# Fitting a nanobody to an integration host factor-like protein

A methionine sits on a short helix among aspartates, a greasy side chain in acidic company. It marks our site on the target, an integration host factor-like helix-two turn-helix domain-containing protein from Collinsella. The site also takes in the flanking loops and parts of two other helices.

The target sequence: MMGNGRNGGPINNPVPKLTANQRREFLKCAKAARRRRSEMLDRVREGTLDLVDVFSMSDAGDVDVRRTRVFTLLRCVPGWGFARAQRLMRSLGISETRRVRGLGHNQRAAILEAVRRSA

The starting binder, a 121-residue nanobody: QVQLVETGGGSVQAGDSLTLSCAASERISRLIYIGWYRQVPGKEREPVAALFSRIDYTNYADSVEGRFTISRDNAKNTMYLRMSSLKPEDTAVYYCAATKRRRRTGAETYWGQGTQVTVSS

Folding the sequences together gives this model.
């Protein structure tokens, strides 16, 4: 916030305020991206998106999906919690920091099969 | 299997518009998505635009957003890509692609033969 004790009023140097406006727009974009990702994950929790949908969105270039961690995504699947997701990722040799964009074809297939069997 | 036929490619000048068409042998509403990829020789295919009919969602590559528009005509079972404000860097072979659900957990992607778009400066 700019109009603090320096002038108590509306008088601030306009040049620094252009920089502050740029920062605010960046933060708004970042907040919007996190919201879109959260909404996608909520749809997974509800069962209205499944992992086939999500992987297809990643293939189609959806940046919010592509950057999502696989571990986070798995824990949103109905019936999948921390322990089950961790066991699967360990058994497949997939790091908990792995993002959806970094899954190989065989790793995707194994994840999809595991989720299918538990349903 | 899904058969995909692209048409509408050609040579144009920078700033021109061009519309690509992709006729599908499967109802577009039954696909996970249908969309466009492009490939420059020696590079990997990259996604350009996609339409997810079931959830009414479209996605565009950053490099084309605001210039390209994906749409569909369900009666003709055809998807379109309207490309406006074309740039030389849009020069590529454009492929129609569709992904169909193949079981509870599986999906399969089908590709057209591609159509060349060349943009001269």
């Amino acid at each position: 916030m700019m109009g603090n004790g320096r002038n108590g009023g509306p008088i601030n140097n306009p040049v620094p305020k252009l920089t502050a406006n740029q920062r605010r727009e960046f933060l708004k974009c970042a907040k919007a991206a996190r919201r879109r990702r959260s909404e996608m994950l909520d749809r997974v929790r509800e069962g209205t998106l499944d992992l086939v949908d999500v992987f297809s969105m990643s293939d189609a270039g959806d940046v919010d999906v592509r950057r999502t961690r696989v571990f986070t995504l798995l824990r949103c699947v109905p019936g999948w919690g921390f322990a089950r997701a961790q066991r699967l990722m360990r058994s497949l040799g997939i790091s908990e920091t792995r993002r959806v964009r970094g899954l190989g074809h065989n790793q995707r297939a194994a994840i999809l099969e595991a989720v299918r069997r538990s349903a | 299997q899904v058969q995909l036929v692209e048409t509408g490619g050609g040579s144009v000048q920078a700033g021109d518009s061009l519309t690509l068409s992709c006729a599908a042998s499967e109802r577009i509403s039954r696909l996970i998505y249908i969309g466009w990829y492009r490939q420059v020789p020696g590079k990997e295919r990259e996604p350009v635009a996609a339409l997810f009919s079931r959830i009414d969602y479209t996605n565009y590559a950053d490099s084309v957003e605001g210039r390209f528009t994906i749409s569909r005509d369900n009666a003709k079972n055809t998807m379109y890509l309207r490309m406006s404000s074309l740039k030389p860097e849009d020069t590529a072979v454009y492929y129609c692609a569709a992904t169909k659900r193949r079981r509870r957990t599986g999906a399969e992607t089908y590709w057209g033969q591609g159509t060349q778009v060349t943009v001269s400066s």

Numbering runs sequentially along each chain, without an antibody numbering scheme, and every substitution is in the binder. All structures and changes in binding here are computed, not measured. Each candidate is built on the running best and compared with it.

## 1. R101H

R101, in CDR3, forms salt bridges with target D50 and D53 and packs against target V52. Does R101H damage predicted binding?

It does, severely, and no reliable pose emerges. Histidine is shorter and mostly neutral, so it probably cannot satisfy the aspartates. The starting design remains the running best.

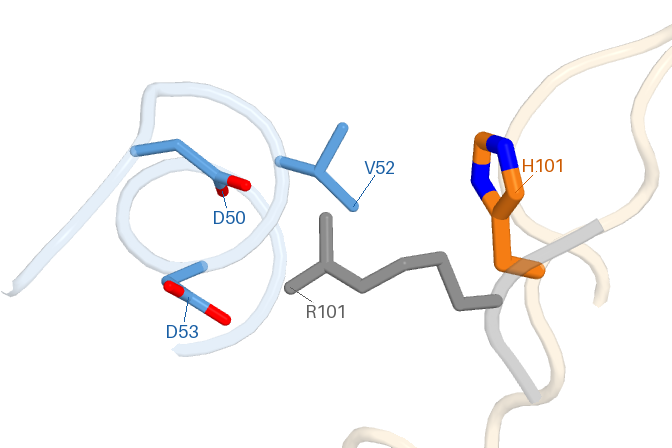
R101H near target D50, V52 and D53, with the old side chain gray, the new one orange and target residues blue. The close-ups each come from a single predicted structure, whose polar contacts are dashed; the discussion ignores those that don't recur across predictions.

## 2. F52Y, R101W, T105N

F52, in CDR2, rests on target S56, M57 and A60. R101 pairs with the aspartates, and CDR3's T105 lies against target L112 and R116. If we can afford only improvements, does F52Y with R101W and T105N qualify?

It doesn't; predicted binding plunges, and the model cannot place the binder with confidence. Losing the arginine's charge is a plausible cause, but three simultaneous substitutions hide each one's share.

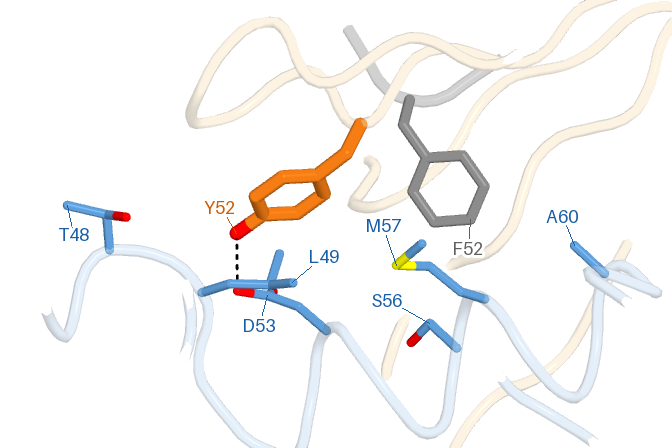
F52Y beside target T48, L49, D53, S56, M57 and A60.

## 3. A107I

A107, in CDR3, only grazes target V52. Which way does predicted binding move with A107I?

Upward. The isoleucine brushes target S56 as well as V52, while binder R54 loses a hydrogen bond to the backbone of target T48. Extra nonpolar surface near the valine may help, though such light contacts explain little. A107I joins the running best.

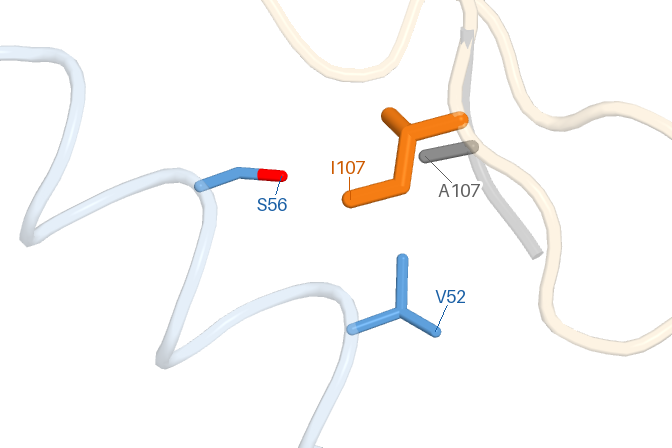
A107I beside target V52 and S56.

## 4. R54K

R54, in CDR2, makes a salt bridge with target D53. With R54K, is the modelled grip tightened or loosened?

Loosened, and greatly. Yet the lysine pairs with both target D50 and D53, while binder N59 loses its hydrogen bond to the backbone of target A60. These contacts do not readily explain so large a drop. Perhaps arginine's broad, flat tip matters as well as its charge.

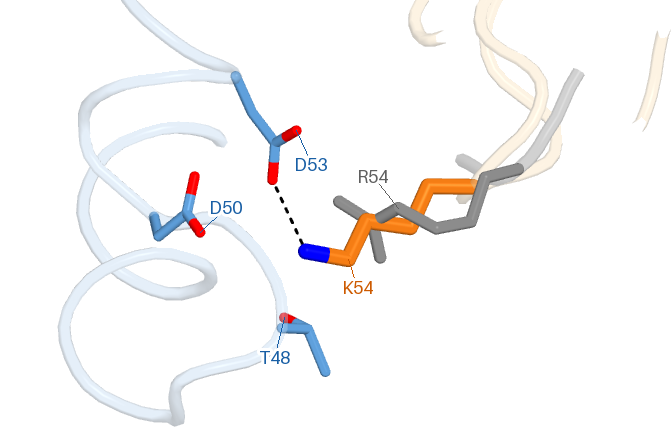
R54K among target T48, D50 and D53.

## 5. Y33R, R54I, I107V

Y33, in CDR1, covers target S56 and A60, R54 pairs with target D53, and I107 skims target V52 and S56. Do Y33R, R54I and I107V together harm predicted binding?

They do, badly, leaving no trustworthy pose. Removing both an aromatic face and a salt bridge could account for it, though neither loss is isolated here.

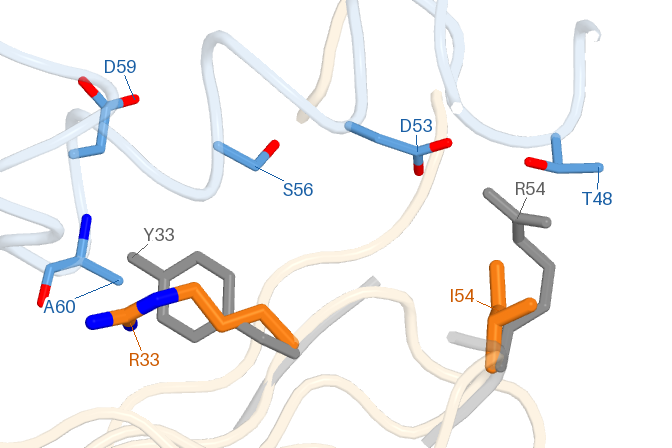
R54I and Y33R laid onto the earlier design's pose, near target T48, D53, S56, D59 and A60.

## 6. Y33H, F52I, I55W

Y33 and F52 share the patch around target S56 and A60, with F52 also reaching target M57. I55, in CDR2, leans on target L49. Does a candidate with Y33H, F52I and I55W earn a place?

It doesn't; predicted binding falls steeply and the pose is uncertain. Shrinking two aromatic residues while enlarging a neighbour may spoil the fit against the helix.

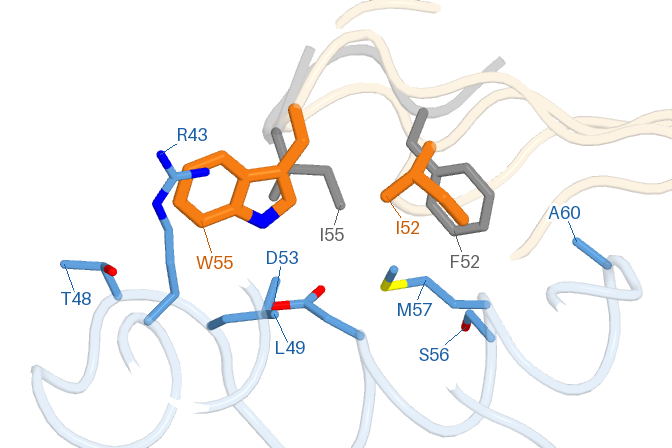
I55W and F52I with target R43, T48, L49, D53, S56, M57 and A60.

## 7. R54K, Y57T, R104P

R54 pairs with target D53. CDR2's Y57 packs against target M57 and D62 and hydrogen-bonds to the latter, while CDR3's R104 just reaches target R116. Where do R54K, Y57T and R104P take predicted binding?

Far downward. The lysine keeps the salt bridge and the proline settles against target R116, but the threonine gives up the tyrosine's contacts and merely grazes target R43. Binder N59 again loses its backbone hydrogen bond. R54K was costly alone, so the other substitutions cannot be judged separately.

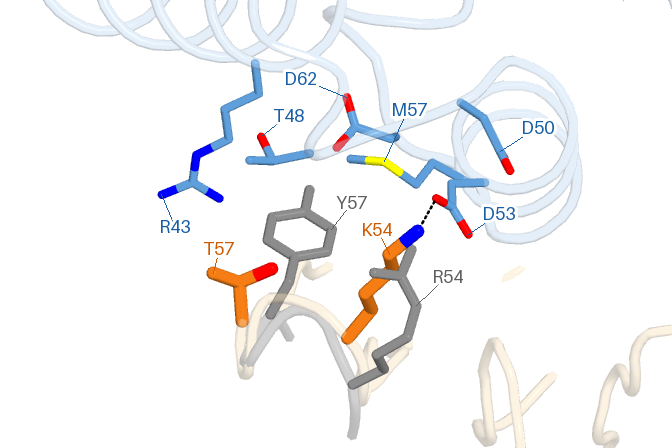
R54K and Y57T with target R43, T48, D50, D53, M57 and D62.

## 8. T99N

T99, in CDR3, makes only faint contact with target S56. Does T99N tighten or loosen the predicted interaction?

It tightens it, by the look of it. The asparagine hydrogen-bonds to target S56 and D59, and binder I32 now packs against that serine too. An amide reaches farther than threonine's hydroxyl and can both donate and accept hydrogen bonds, which probably suits this polar spot. T99N joins A107I in the running best.

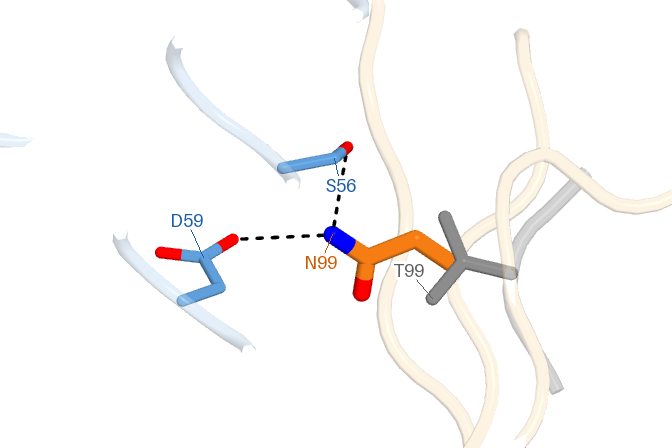
T99N beside target S56 and D59.

## 9. N59M

N59, in CDR2, hydrogen-bonds to the backbone of target A60. Does N59M damage binding in the model?

It doesn't; predicted binding holds about steady. The methionine lies against target A60 and G61, so packing may compensate for the missing hydrogen bond. That bond therefore looks replaceable. With no clear gain, the running best keeps N59.

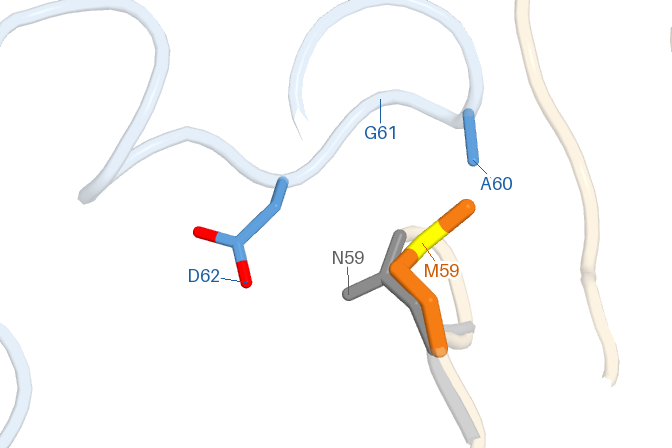
N59M near target A60, G61 and D62.

## 10. Y57N, R101Q, R104E

Y57 engages target M57 and D62, R101 bridges target D50 and D53, and R104 rests against target R116, positive beside positive. Is the combination of Y57N, R101Q and R104E worth paying for?

No; predicted binding drops sharply, with no dependable pose. Glutamate might in principle suit the target's arginine, but any benefit is probably swamped by losing the tyrosine ring and the charge at binder position 101.

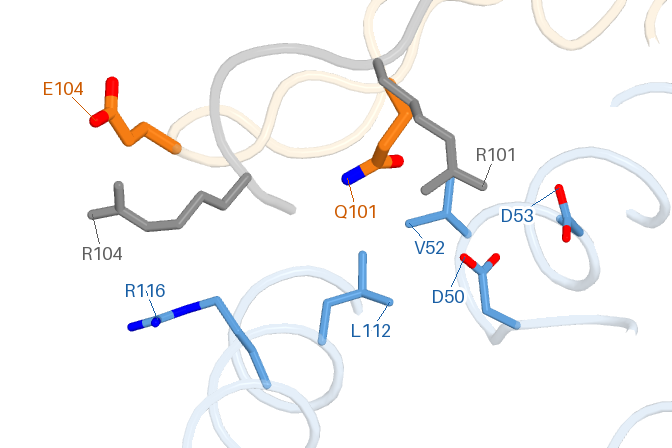
R101Q and R104E laid onto the earlier design's pose, near target D50, V52, D53, L112 and R116.

## 11. Y33K, I55K, R101L

Y33 covers target S56 and A60. I55 packs against target L49 and D53, its backbone hydrogen-bonding to target R43, and R101 holds the aspartates. In which direction do Y33K, I55K and R101L push predicted binding?

Steeply down, and the binder finds no convincing placement. The site is acidic, but lysines at packing positions apparently cannot make up for the side chains removed.

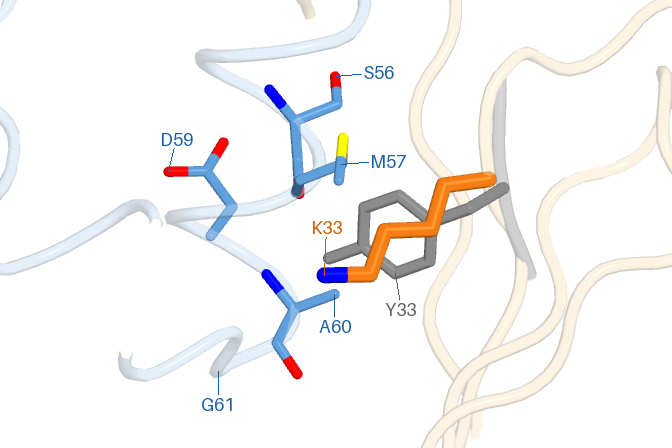
Y33K laid onto the earlier design's pose, near target S56, M57, D59, A60 and G61.

## 12. I34V

I34, in CDR1, has no lasting contact with the target. With I34V, is predicted binding tighter or looser?

Seemingly neither. The valine also stays clear of the target, although binder I32 slips off target S56. A small trim away from the interface probably changes little, and the running best keeps I34.

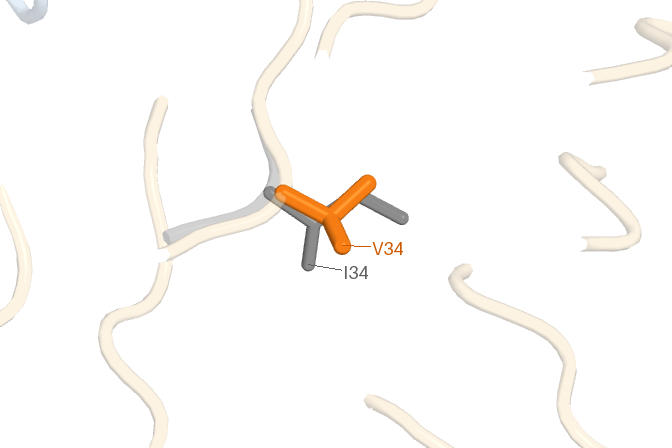
I34V, with no target residue close enough to be drawn.

## 13. R103S, G106T, I107A

In CDR3, R103 and G106 make no steady contact with the target, while I107 by now packs against target V52 and L112. Do R103S, G106T and I107A hurt predicted binding?

They don't; it improves. The serine stays off the target, the threonine brushes target V52, and the alanine lightly touches target V52 and S56. Binder I55 gains packing on target R43 but leaves target D53, binder I32 leaves target V52, and binder F52 leaves target S56.

These contacts offer no clear explanation. Replacing glycine may steady the loop, but no single substitution can take the credit. All three enter the running best, which keeps T99N and returns position 107 to alanine.

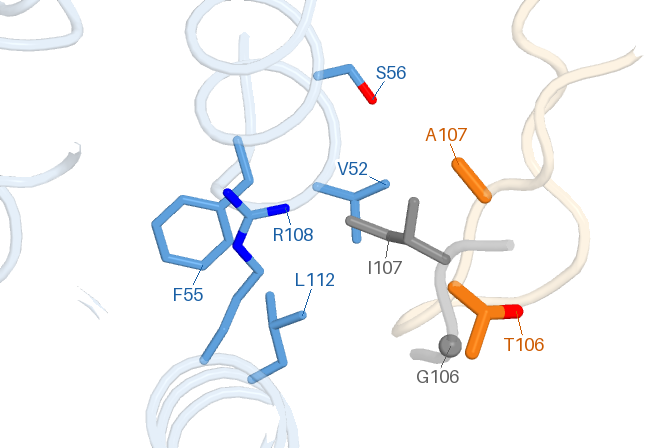
I107A and G106T with target V52, F55, S56, R108 and L112.

## 14. I55Q, Y57Q, T105P

I55 now rests on target R43 and L49, Y57 on target M57 and D62, and T105 on target L112 and R116. If only gains count, do I55Q, Y57Q and T105P make the cut?

They don't; predicted binding is much weaker. Binder Q55 packs against target L49 and M57, binder Q57 retains only the hydrogen bond to target D62, and the proline touches only target L112. Binder N59 switches its hydrogen bond from target A60 to D62. Polar amides may be poor replacements for the greasy packing, and proline may also distort CDR3.

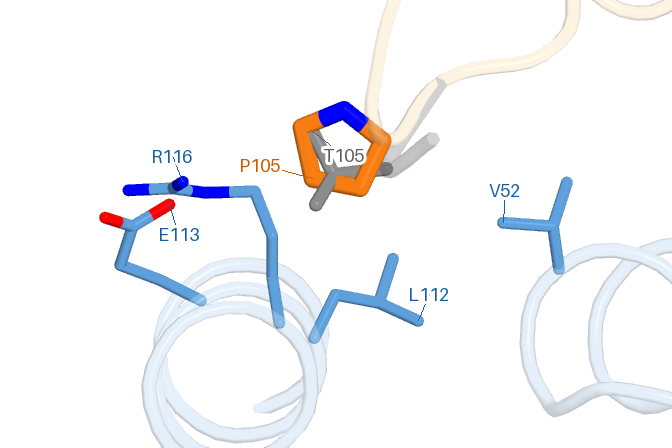
T105P near target V52, L112, E113 and R116.

## 15. I55Y, N59T, T105R

I55 contacts target R43 and L49, N59 bonds to the backbone of target A60 and touches target D62, and T105 meets target L112 and R116. Which way does predicted binding go with I55Y, N59T and T105R?

Down, by a long way. The tyrosine keeps the isoleucine's partners, while the threonine keeps only target D62. The arginine adds a salt bridge to target E113 but sits close to the positive target R116. Repulsion or crowding may outweigh the new pairing, though the cause is not isolated.

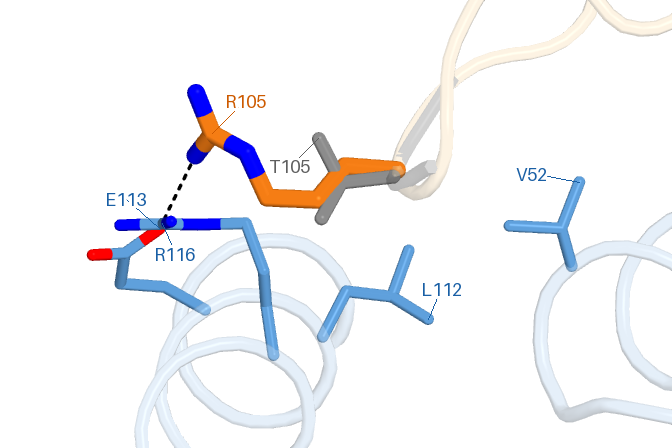
T105R near target V52, L112, E113 and R116.

## 16. F52Y

In the running best, F52 packs against target M57. Does F52Y, on its own, tighten or loosen the modelled complex?

It loosens it considerably. The tyrosine keeps the packing and hydrogen-bonds to the backbone of target M57, but binder Y57 stops packing against target D62. A hydroxyl in this snug spot may cost more in lost water and displaced neighbours than its bond repays.

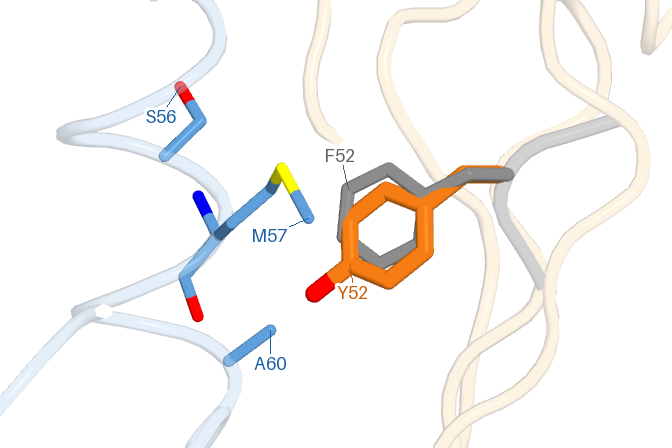
F52Y beside target S56, M57 and A60.

## 17. R101H

R101 still bridges target D50 and D53 and lies against target V52. On the present running best, does R101H damage predicted binding?

It does, heavily. This time there is a pose to inspect: histidine keeps the valine contact but forms no salt bridges, and binder Y57 loses its packing on target D62. This supports the inference that the position needs a long, charged side chain.

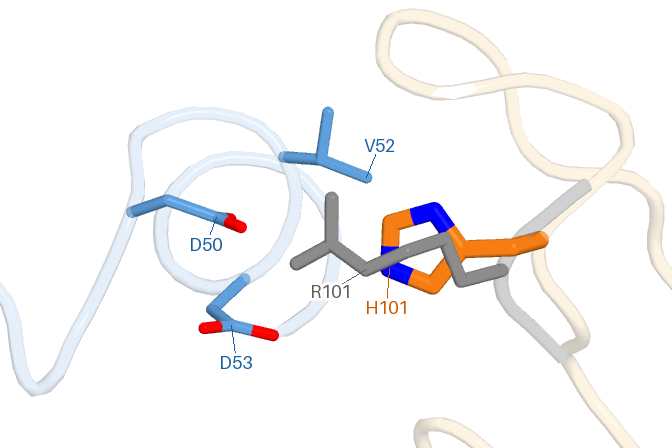
R101H beside target D50, V52 and D53.

## 18. R101I

The same arginine offers its charged tip to the target's aspartates and also packs against target V52. Does R101I qualify as an improvement?

It doesn't; predicted binding falls a long way and no credible pose remains. Isoleucine could suit a valine but offers the aspartates nothing, a shortcoming likely shared by every uncharged replacement tried here.

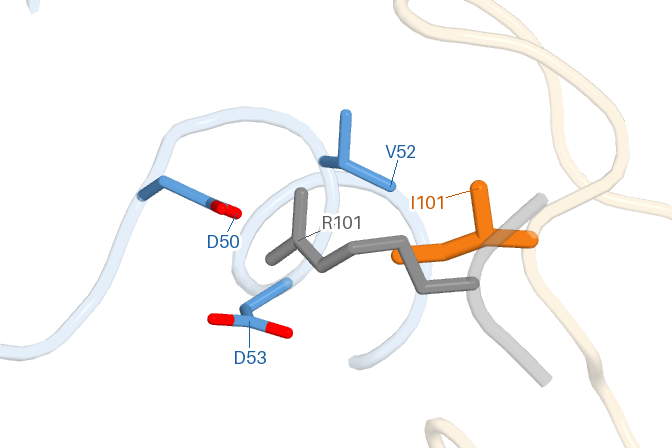
R101I beside target D50, V52 and D53.

## 19. A107Y

A107 lightly touches target V52 and S56. In which direction does A107Y move predicted binding?

Sharply downward. The tyrosine packs against target V52 and hydrogen-bonds to target R108, and binder F52 regains target S56, so the contacts alone do not explain the loss. Alanine and isoleucine have both been accommodated here, and a large, rigid ring may simply strain the loop.

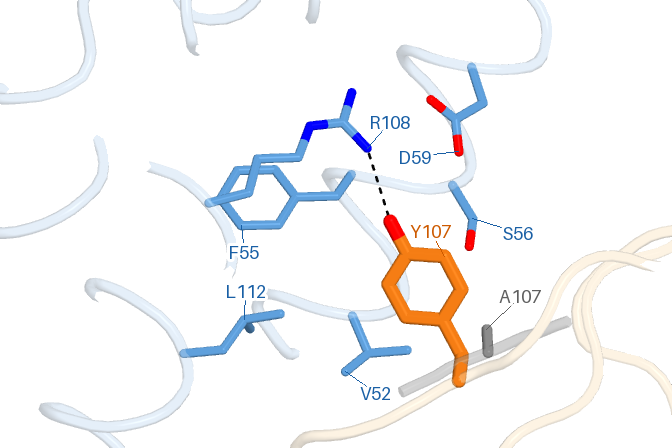
A107Y among target V52, F55, S56, D59, R108 and L112.

## What this target wants from a binder

The best design overall is candidate 13, which differs from the start by T99N, R103S and G106T. It is predicted to bind far better than the starting nanobody, with a confidently modelled interface.

Its sequence: QVQLVETGGGSVQAGDSLTLSCAASERISRLIYIGWYRQVPGKEREPVAALFSRIDYTNYADSVEGRFTISRDNAKNTMYLRMSSLKPEDTAVYYCAANKRRSRTTAETYWGQGTQVTVSS

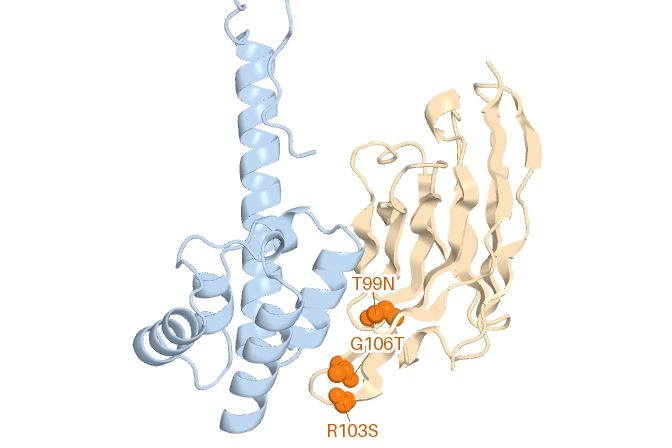
The final complex, with the target pale blue, the binder pale orange and the side chains that differ from the start as orange spheres.

The predictions favor arginines facing the acidic patch: binder R101 for target D50 and D53, and binder R54 for target D53. Even lysine is a poor substitute at position 54.

Along the central helix, they favor phenylalanine at binder position 52 against target M57, and asparagine at 99, hydrogen-bonded to target S56. They also support keeping binder Y33 over target S56 and A60, I55 against target R43 and L49, Y57 on target M57 and D62, and the small T105 against target L112 and R116, although these four were changed only in combinations. Framework residues Y37 and P47 meet the target's D59 to G61 stretch and remain untested.

There is some freedom elsewhere. Binder position 59 accepts asparagine or methionine, 34 accepts valine, and 107 accommodates alanine or isoleucine, depending on its neighbours. S103 and T106 are favored as a package with A107.

The predictions argue against removing the charge at binder position 101, adding a hydroxyl to F52, or placing tyrosine at 107. They also warn against trusting a new contact for its own sake, since several candidates gain a hydrogen bond or salt bridge and are still predicted to bind far worse.